Nanobody substitutions against a Bacillota DUF2007 protein

A leucine on a helix of the target, a DUF2007 domain-containing protein from a Bacillota bacterium, lay at the heart of the site, covered by both the framework and CDR3 of a 125-residue nanobody. All structures and binding changes described here were computed, and none was measured.

Target sequence: MRDNRKDELVTLIEVDTLVRADLIRSILQGSGIPSYIPDEGFGSAYGGVFGLKIKVRREDLAKAREVLEGKS

Starting nanobody: QVQLQESGGGLVQAGGSLRLSCAASGGTSSFNILGWFRQAPGKEREFVAASQKRRGKPYYADSVRGRFTISRDNAKNTVYLEMNSLKPEDTAVYYCAATRIRVGPSSGSTFEMFWGQGTQVTVSS

A model of the two together, with the target as the first chain:
Amino acid sequence: MRDNRKDELVTLIEVDTLVRADLIRSILQGSGIPSYIPDEGFGSAYGGVFGLKIKVRREDLAKAREVLEGKS
Amino acid sequence: QVQLQESGGGLVQAGGSLRLSCAASGGTSSFNILGWFRQAPGKEREFVAASQKRRGKPYYADSVRGRFTISRDNAKNTVYLEMNSLKPEDTAVYYCAATRIRVGPSSGSTFEMFWGQGTQVTVSS
């Protein structure tokens, strides 16, 4: 258990299924970028859409975007 | 329209190997991620492996890392999943998926995903 400085978590992307979240988190994990989903496991959402917010540390946001898009 | 056709599934004993193929047709190579998912009876579909087109770097679920290898033949628009050291827990329908992700700062992100029809993999103990 490591004691870290408090870092602000920011939303990288919002997805509507666990399958999509799983893919994104696996890619981020493979690139060494920690990710967080604060409302994990909910069975209901606004209008039948599960708003799963995948968050990363602010310092990782730019790298996470590049990783998901595969670089321009 | 984009079509994905999986093949190579079957029945195999624990410890055995299988190689799945997924041929993509009906579209250009505009998807930045091709991957494999699986769904066991009574469970949610889960991520297995993915290959990003531009980076070429593979990603794996923890449960399969070291046992499964994803690879890609761009000339054939085909992605492969080589599955080794198979366990009964790997029994599932395996789905190929083609994905395009764009992460937008102001207008929101886009996430497009197309699925194949699936191929059954059964691992007997």
């Amino acid at each position: 258990m490591r004691d870290n400085r408090k870092d602000e978590l920011v939303t990288l992307i919002e997805v509507d299924t666990l399958v999509r979240a799983d893919l994104i988190r696996s890619i981020l994990q493979g690139s060494g970028i920690p990710s967080y989903i604060p409302d994990e496991g909910f069975g209901s959402a606004y209008g039948g859409v599960f708003g799963l917010k995948i968050k990363v540390r602010r310092e990782d946001l730019a790298k996470a975007r590049e990783v998901l898009e595969g670089k321009s | 329209q984009v079509q994905l056709q999986e093949s190579g599934g079957g029945l195999v004993q624990a410890g055995g190997s299988l190689r799945l193929s997924c041929a993509a047709s009906g579209g250009t190579s505009s998807f930045n991620i091709l991957g494999w998912f699986r769904q066991a009876p009574g469970k949610e579909r889960e991520f297995v492996a993915a290959s990003q087109k531009r980076r070429g770097k593979p990603y794996y679920a923890d449960s399969v890392r070291g046992r499964f290898t994803i690879s890609r033949d761009n000339a054939k628009n085909t992605v492969y999943l080589e599955m080794n050291s198979l366990k009964p827990e790997d029994t599932a329908v395996y789905y190929c998926a083609a994905t395009r992700i764009r992460v937008g700062p102001s207008s929101g992100s886009t996430f497009e995903m197309f699925w194949g029809q699936g191929t059954q993999v059964t691992v007997s103990s």

Residues were numbered sequentially along each chain, not by an antibody scheme. That leucine was target Leu23. Each variant was made from, and compared with, the template: the best design up to that point. All substitutions were in the nanobody.

1. Ser109 to Asp and Thr110 to Ser, both in CDR3, were expected to enhance affinity. Asp109 lay against Ile13 on a target strand, as the serine had, and neither residue at 110 made steady contact. The contacts did not explain the gain, and the pair became part of the template.

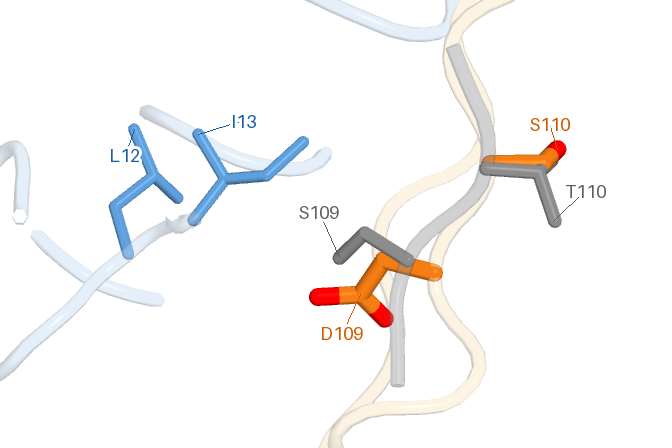
Ser109 to Asp and Thr110 to Ser near target Leu12 and Ile13, with old side chains in gray, new ones in orange and target residues in blue. Each close-up shows one of several predicted models, with close polar atoms joined by dashes; the discussion ignores those that don't recur across predictions.

2. With Val103 to Ala, Gly104 to Glu and Asp109 to Ser in CDR3, predicted affinity fell. Val103 had packed against target Arg65 and Leu68, with a backbone hydrogen bond to Glu69, while Gly104 had grazed Arg65 and Asp109 had rested on Ile13. The variant could not be placed reliably. Alanine's smaller nonpolar surface was a plausible cause, though untested alone, and the template was kept.

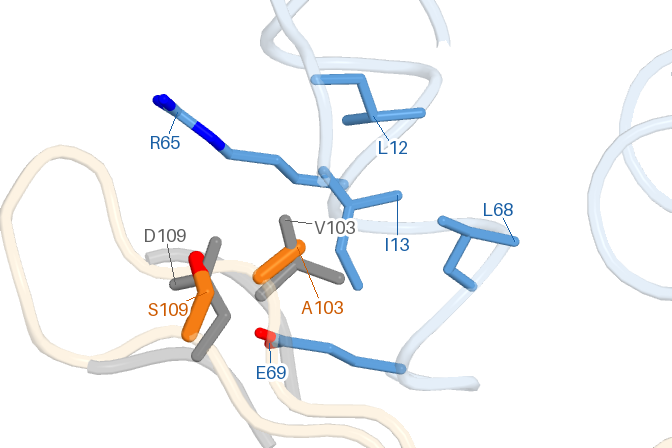
Val103 to Ala and Asp109 to Ser, with target Leu12, Ile13, Arg65, Leu68 and Glu69.

3. Ile101 to Thr in CDR3 was expected to reduce affinity greatly. The isoleucine had packed against target Leu68, and with threonine no dependable binding geometry emerged. Threonine is also branched but is shorter and carries a hydroxyl, which suggested that this position needed hydrophobic bulk. Ile101 stayed.

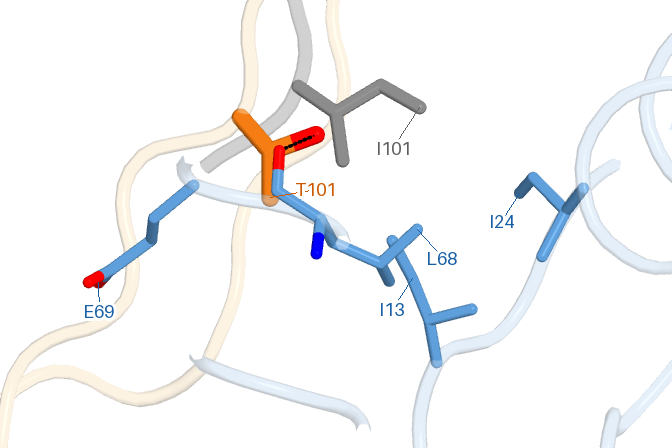
Ile101 to Thr, with target Ile13, Ile24, Leu68 and Glu69.

4. Gly104 to Arg with Pro105 to Val left predicted affinity about the same. Both original CDR3 residues had only brushed target Arg65; Val105 now packed on it, and Arg104 grazed it and Glu69. Nanobody Tyr59 gained a hydrogen bond to target Ser31, while Ile101 lost its packing on Leu68. These shifts may have cancelled out, and neither substitution was kept.

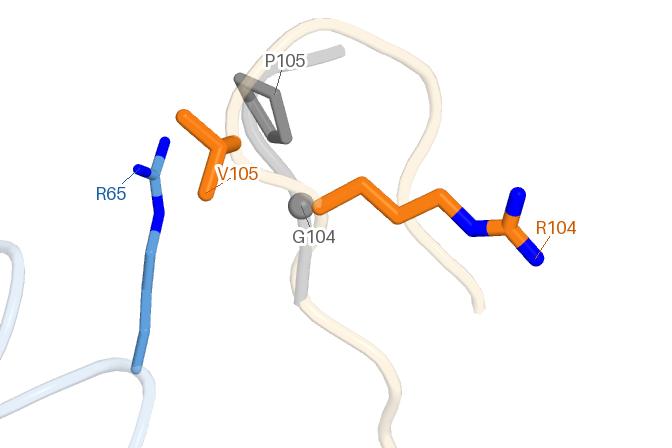
Gly104 to Arg and Pro105 to Val beside target Arg65.

5. On changing Arg55 to Leu in CDR2, predicted affinity rose. The arginine had made no steady contact, whereas leucine packed on Gly70 and Ser72 in the target's C-terminal tail. A compact nonpolar side chain probably settled against these small residues more readily than a long, charged one. Leu55 joined the template.

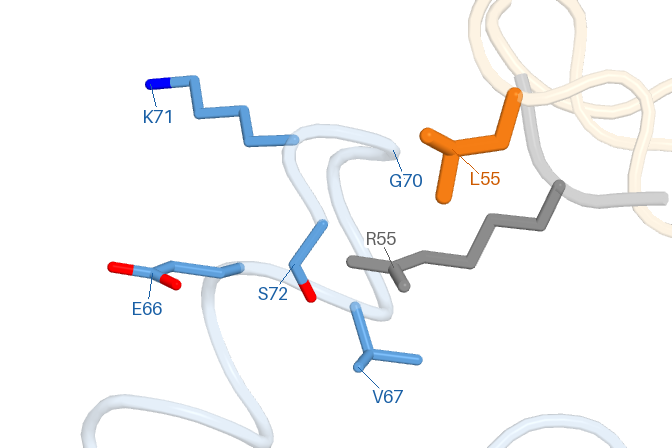
Arg55 to Leu, with target Glu66, Val67, Gly70, Lys71 and Ser72.

6. Tyr59 to Arg in CDR2 and Arg102 to Val in CDR3 brought a steep fall in predicted affinity. Tyr59 had covered target Ile27 and Gly30 and hydrogen-bonded to Ser31, while Arg102 had only skimmed Ile13 and Glu69. The variant's placement was uncertain. A flat ring suits the helix surface exposed by a glycine, so its loss was the likelier, though unproven, cause. Both substitutions were dropped.

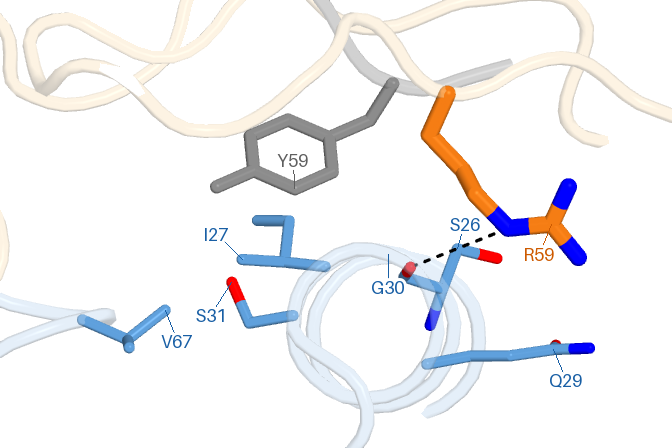
Tyr59 to Arg, with target Ser26, Ile27, Gln29, Gly30, Ser31 and Val67.

7. Thr99 to Val in CDR3 was expected to enhance affinity. Both residues packed on target Leu23. Valine has nearly the shape of threonine, with a methyl in place of the hydroxyl, so the gain probably came from a better chemical match to the leucine. Val99 was carried forward.

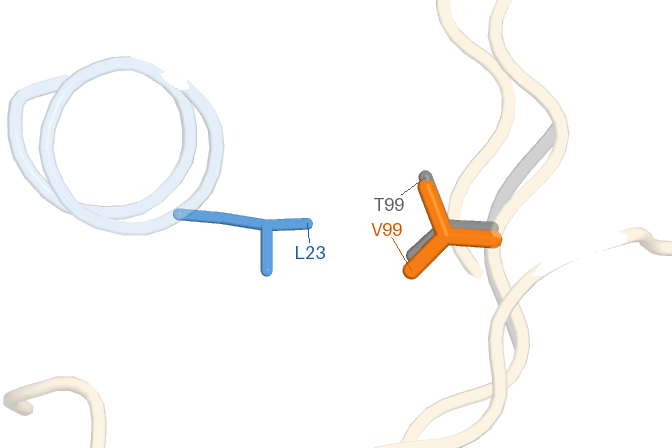
Thr99 to Val against target Leu23.

8. Predicted affinity dropped sharply with Phe111 to Asp and Met113 to Leu in CDR3. Phe111 had packed on target Arg20, Leu23 and Ile24, and Met113 on Val19; the variant yielded no trustworthy complex. A carboxylate beside leucine and isoleucine would be costly to bury, although the change at 113 may also have contributed. The template stood.

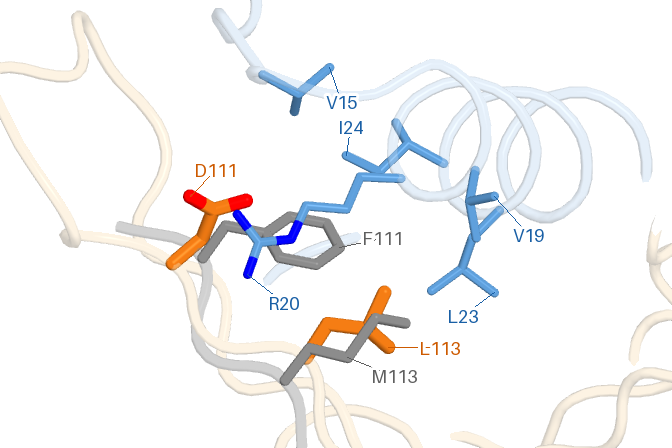
Phe111 to Asp and Met113 to Leu, with target Val15, Val19, Arg20, Leu23 and Ile24.

9. Lys57 to Thr in CDR2, with Val103 to Lys and Ser107 to Arg in CDR3, was expected to reduce affinity severely. Lys57 had hydrogen-bonded to target Ser31, Val103 had packed among Ile13, Arg65, Leu68 and Glu69, and Ser107 had grazed Glu69. No convincing fit was found. As in variant 2, removing Val103 was suspect but not isolated, and nothing was retained.

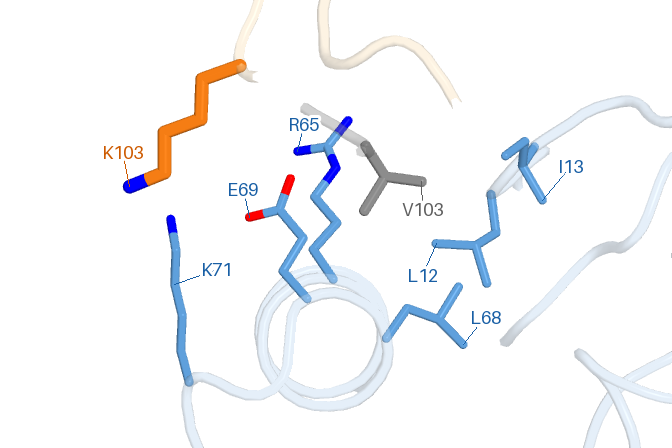
Val103 to Lys, laid onto the earlier design's pose, with target Leu12, Ile13, Arg65, Leu68, Glu69 and Lys71.

10. Arg54 to Lys in CDR2, with Arg102 to Thr and Phe111 to Val in CDR3, made little difference to predicted affinity. Positions 54 and 102 remained marginal contacts. Val111 no longer reached target Leu23, but kept Arg20 and Ile24 and added a backbone hydrogen bond to Arg20. Nanobody Met113 gained packing on Arg20, while Val103 lost Ile13 and its packing on Glu69, and Trp115 lost Val19. An aromatic ring at 111 seemed dispensable, but the template was unchanged.

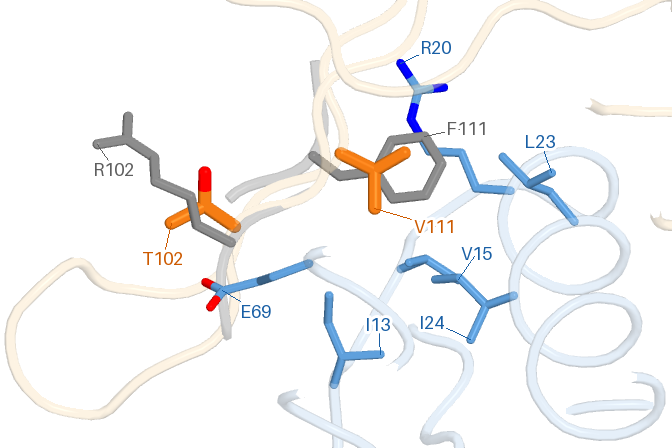
Phe111 to Val and Arg102 to Thr, with target Ile13, Val15, Arg20, Leu23, Ile24 and Glu69.

11. After Gly104 to Ser, predicted affinity held level. A glancing contact with target Arg65 gave way to one with Glu69. Framework Phe47 gained packing on target Asp22, and Val103 lost packing on Ile13 and Glu69. Position 104 appeared peripheral, and the glycine stayed.

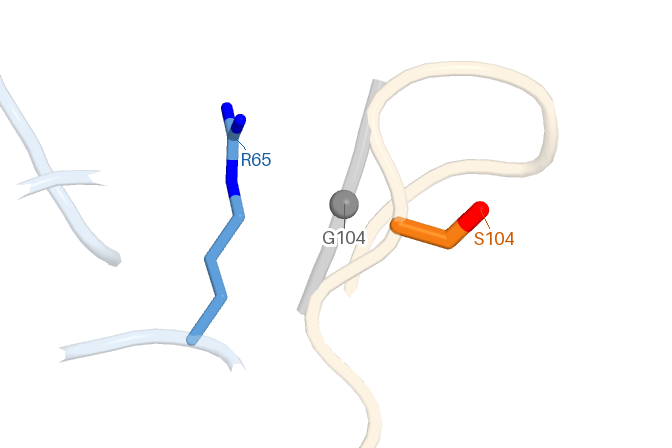
Gly104 to Ser near target Arg65.

12. Asn32 to Asp in CDR1, with Asp109 to Ser and Phe111 to Val, raised predicted affinity. Asn32 had hydrogen-bonded to the backbone of target Leu68 and Glu69, whereas Asp32 only brushed Glu69 and Gly70. Nanobody Arg54 now bonded to the Glu69 backbone and packed on Gly70. Ser109 stayed on Ile13, and Val111 made the same contacts as in variant 10. Phe47 gained packing on Asp22, and Val103 lost Ile13. No single substitution could be credited, and all three entered the template.

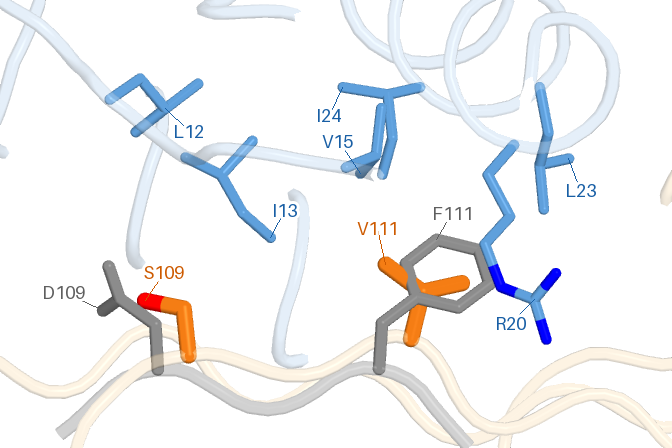
Phe111 to Val and Asp109 to Ser, with target Leu12, Ile13, Val15, Arg20, Leu23 and Ile24.

13. Arg54 to Lys and Ser109 to Asp produced no clear change in predicted affinity. Lys54 kept the packing on target Gly70 but lacked the hydrogen bond to Glu69, suggesting that this bond was not essential. Asp109 lay on Ile13, which nanobody Val103 also touched again. Neither substitution was adopted.

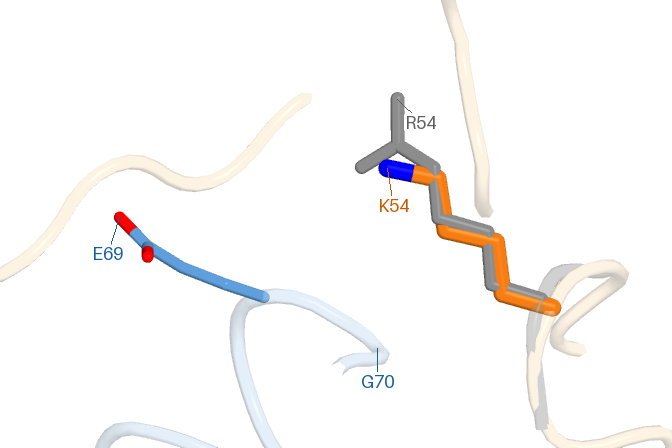
Arg54 to Lys beside target Glu69 and Gly70.

14. Ser109 to His was expected to reduce affinity. Histidine still packed on target Ile13, but nanobody Ile101 lost contact with Ile24. The ring, bulkier than serine or aspartate, may have displaced CDR3 a little. Ser109 was retained.

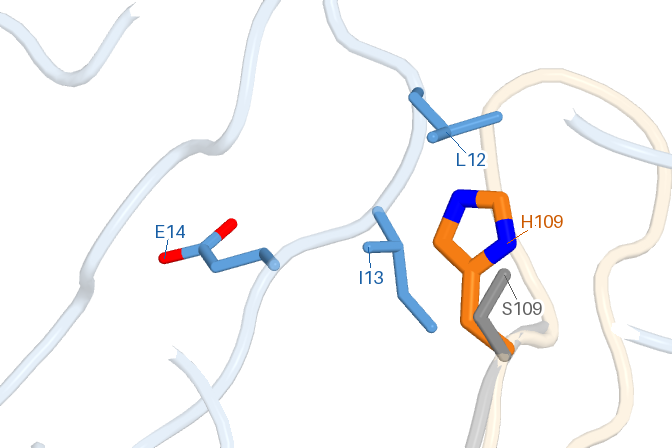
Ser109 to His, with target Leu12, Ile13 and Glu14.

15. Predicted affinity was essentially unchanged by Arg54 to Lys, Arg102 to Ser and Pro105 to Glu. Lys54 again packed on target Gly70 without the Glu69 bond, and Ser102 skimmed Ile13 and Glu69 as arginine had. Glu105 reached Arg65, which the proline had not steadily touched, but too faintly to suggest a firm salt bridge. The template remained.

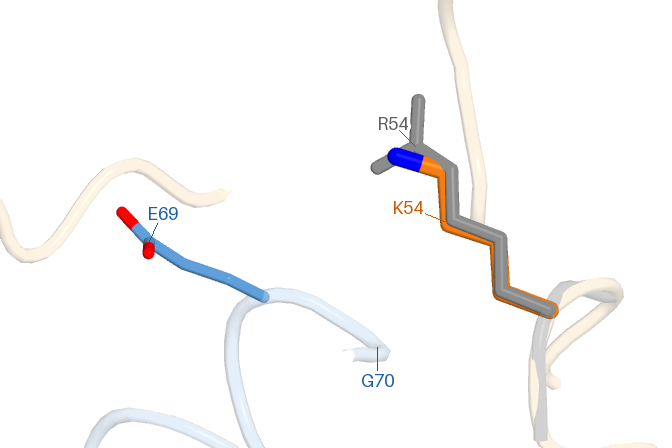
Arg54 to Lys, with target Glu69 and Gly70.

16. With Ile33 to Asn in CDR1 and Tyr59 to Lys, predicted affinity fell a long way. Ile33 had lightly touched target Ile27 and Leu68, and Tyr59 had packed on Ile27 and Gly30. The variant could not be positioned with confidence. Both substitutions brought polar groups to a nonpolar patch, and the result echoed variant 6 without isolating the tyrosine. They were discarded.

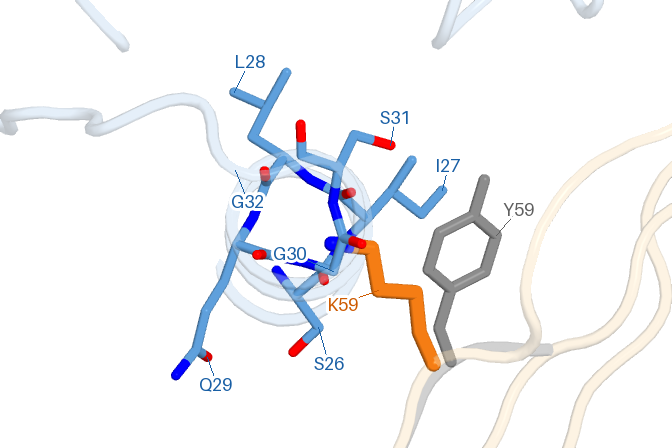
Tyr59 to Lys, laid onto the earlier design's pose, with target Ser26, Ile27, Leu28, Gln29, Gly30, Ser31 and Gly32.

17. Asp32 to Arg and Leu55 to Ile lowered predicted affinity. Arg32 packed on target Gly70, which the aspartate had only brushed. Leu55 had packed on Val67, Gly70 and Ser72, but Ile55 merely grazed Val67 and Gly70. Hydrogen bonds from nanobody Phe47 to target Asp22 and from Arg54 to Glu69 also disappeared. Isoleucine branches closer to the backbone and may have fitted the tail less well, though Arg32 could equally have been responsible. The template was kept.

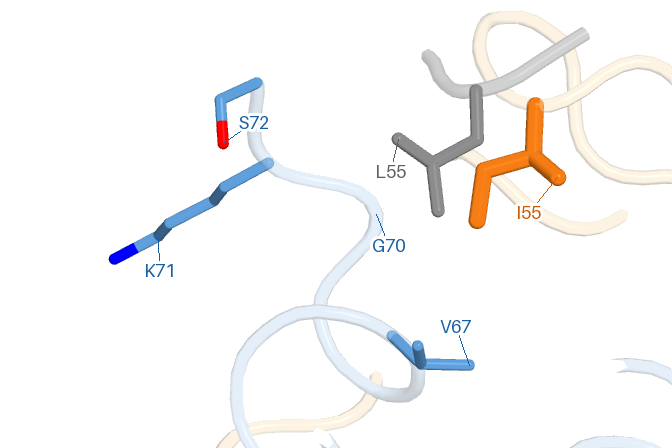
Leu55 to Ile, with target Val67, Gly70, Lys71 and Ser72.

18. Lys57 to Arg with Ser109 to Asp was expected to leave affinity about where it was. The hydrogen bond to target Ser31 gave way to faint contacts with Ser31 and Val67, and Asp109 stayed on Ile13. Nanobody Ile101 lost Ile24 without evident cost, so that loss alone probably did not explain variant 14. The pair was not taken up.

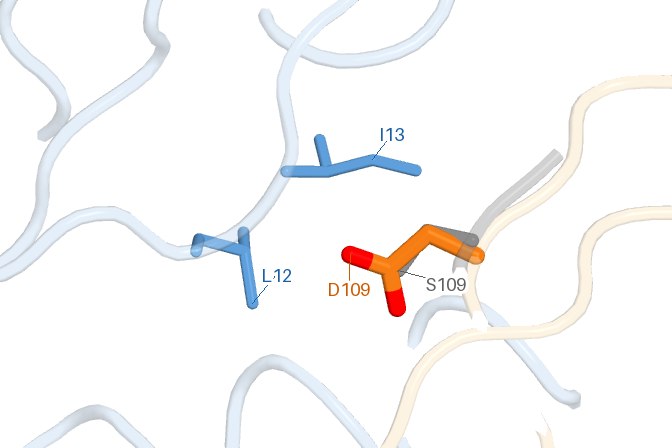
Ser109 to Asp near target Leu12 and Ile13.

Variant 12 was the best design overall, with predicted affinity far above the start and an interface modelled with moderate confidence. It differed from the starting nanobody by Asn32 to Asp, Arg55 to Leu, Thr99 to Val, Thr110 to Ser and Phe111 to Val.

Final nanobody: QVQLQESGGGLVQAGGSLRLSCAASGGTSSFDILGWFRQAPGKEREFVAASQKRLGKPYYADSVRGRFTISRDNAKNTVYLEMNSLKPEDTAVYYCAAVRIRVGPSSGSSVEMFWGQGTQVTVSS

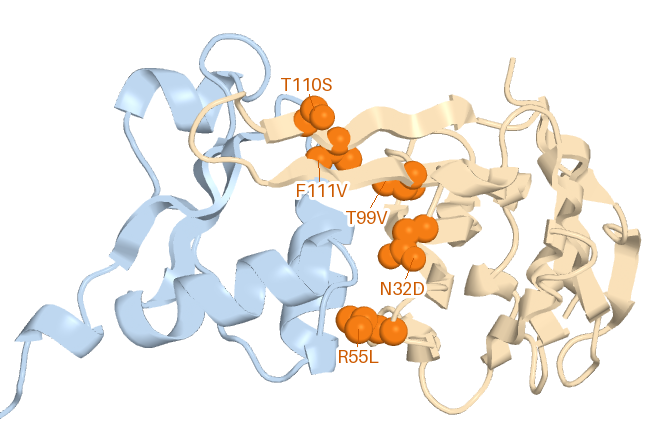
The whole final complex, with the target in pale blue, the nanobody in pale orange and side chains that differ from the start as orange spheres.

For this target, the predictions favored nonpolar cover for the helical surface. Framework Phe37, Phe47 and Trp115 lay over target Val19, Asp22, Leu23 and Ser26, though they were never varied. The clearest preferences, each from a single substitution, were nanobody Val99 against target Leu23, Ile101 against Ile24 and Leu68, and Leu55 against Val67, Gly70 and Ser72. Combined substitutions also supported keeping Tyr59 over target Ile27 and Gly30, Val103 by Arg65 and Leu68, and valine or phenylalanine at 111 against Arg20 and Ile24.

Nanobody position 109 suited a small residue, serine or aspartate, beside target Ile13. Positions 54 and 57 accepted lysine or arginine, and 102, 104 and 105 tolerated several side chains without a net gain. The predictions argued against threonine at 99 or 101, arginine at 55 and histidine at 109 and, less directly, against shrinking 103 or placing a charge at 59, 103 or 111.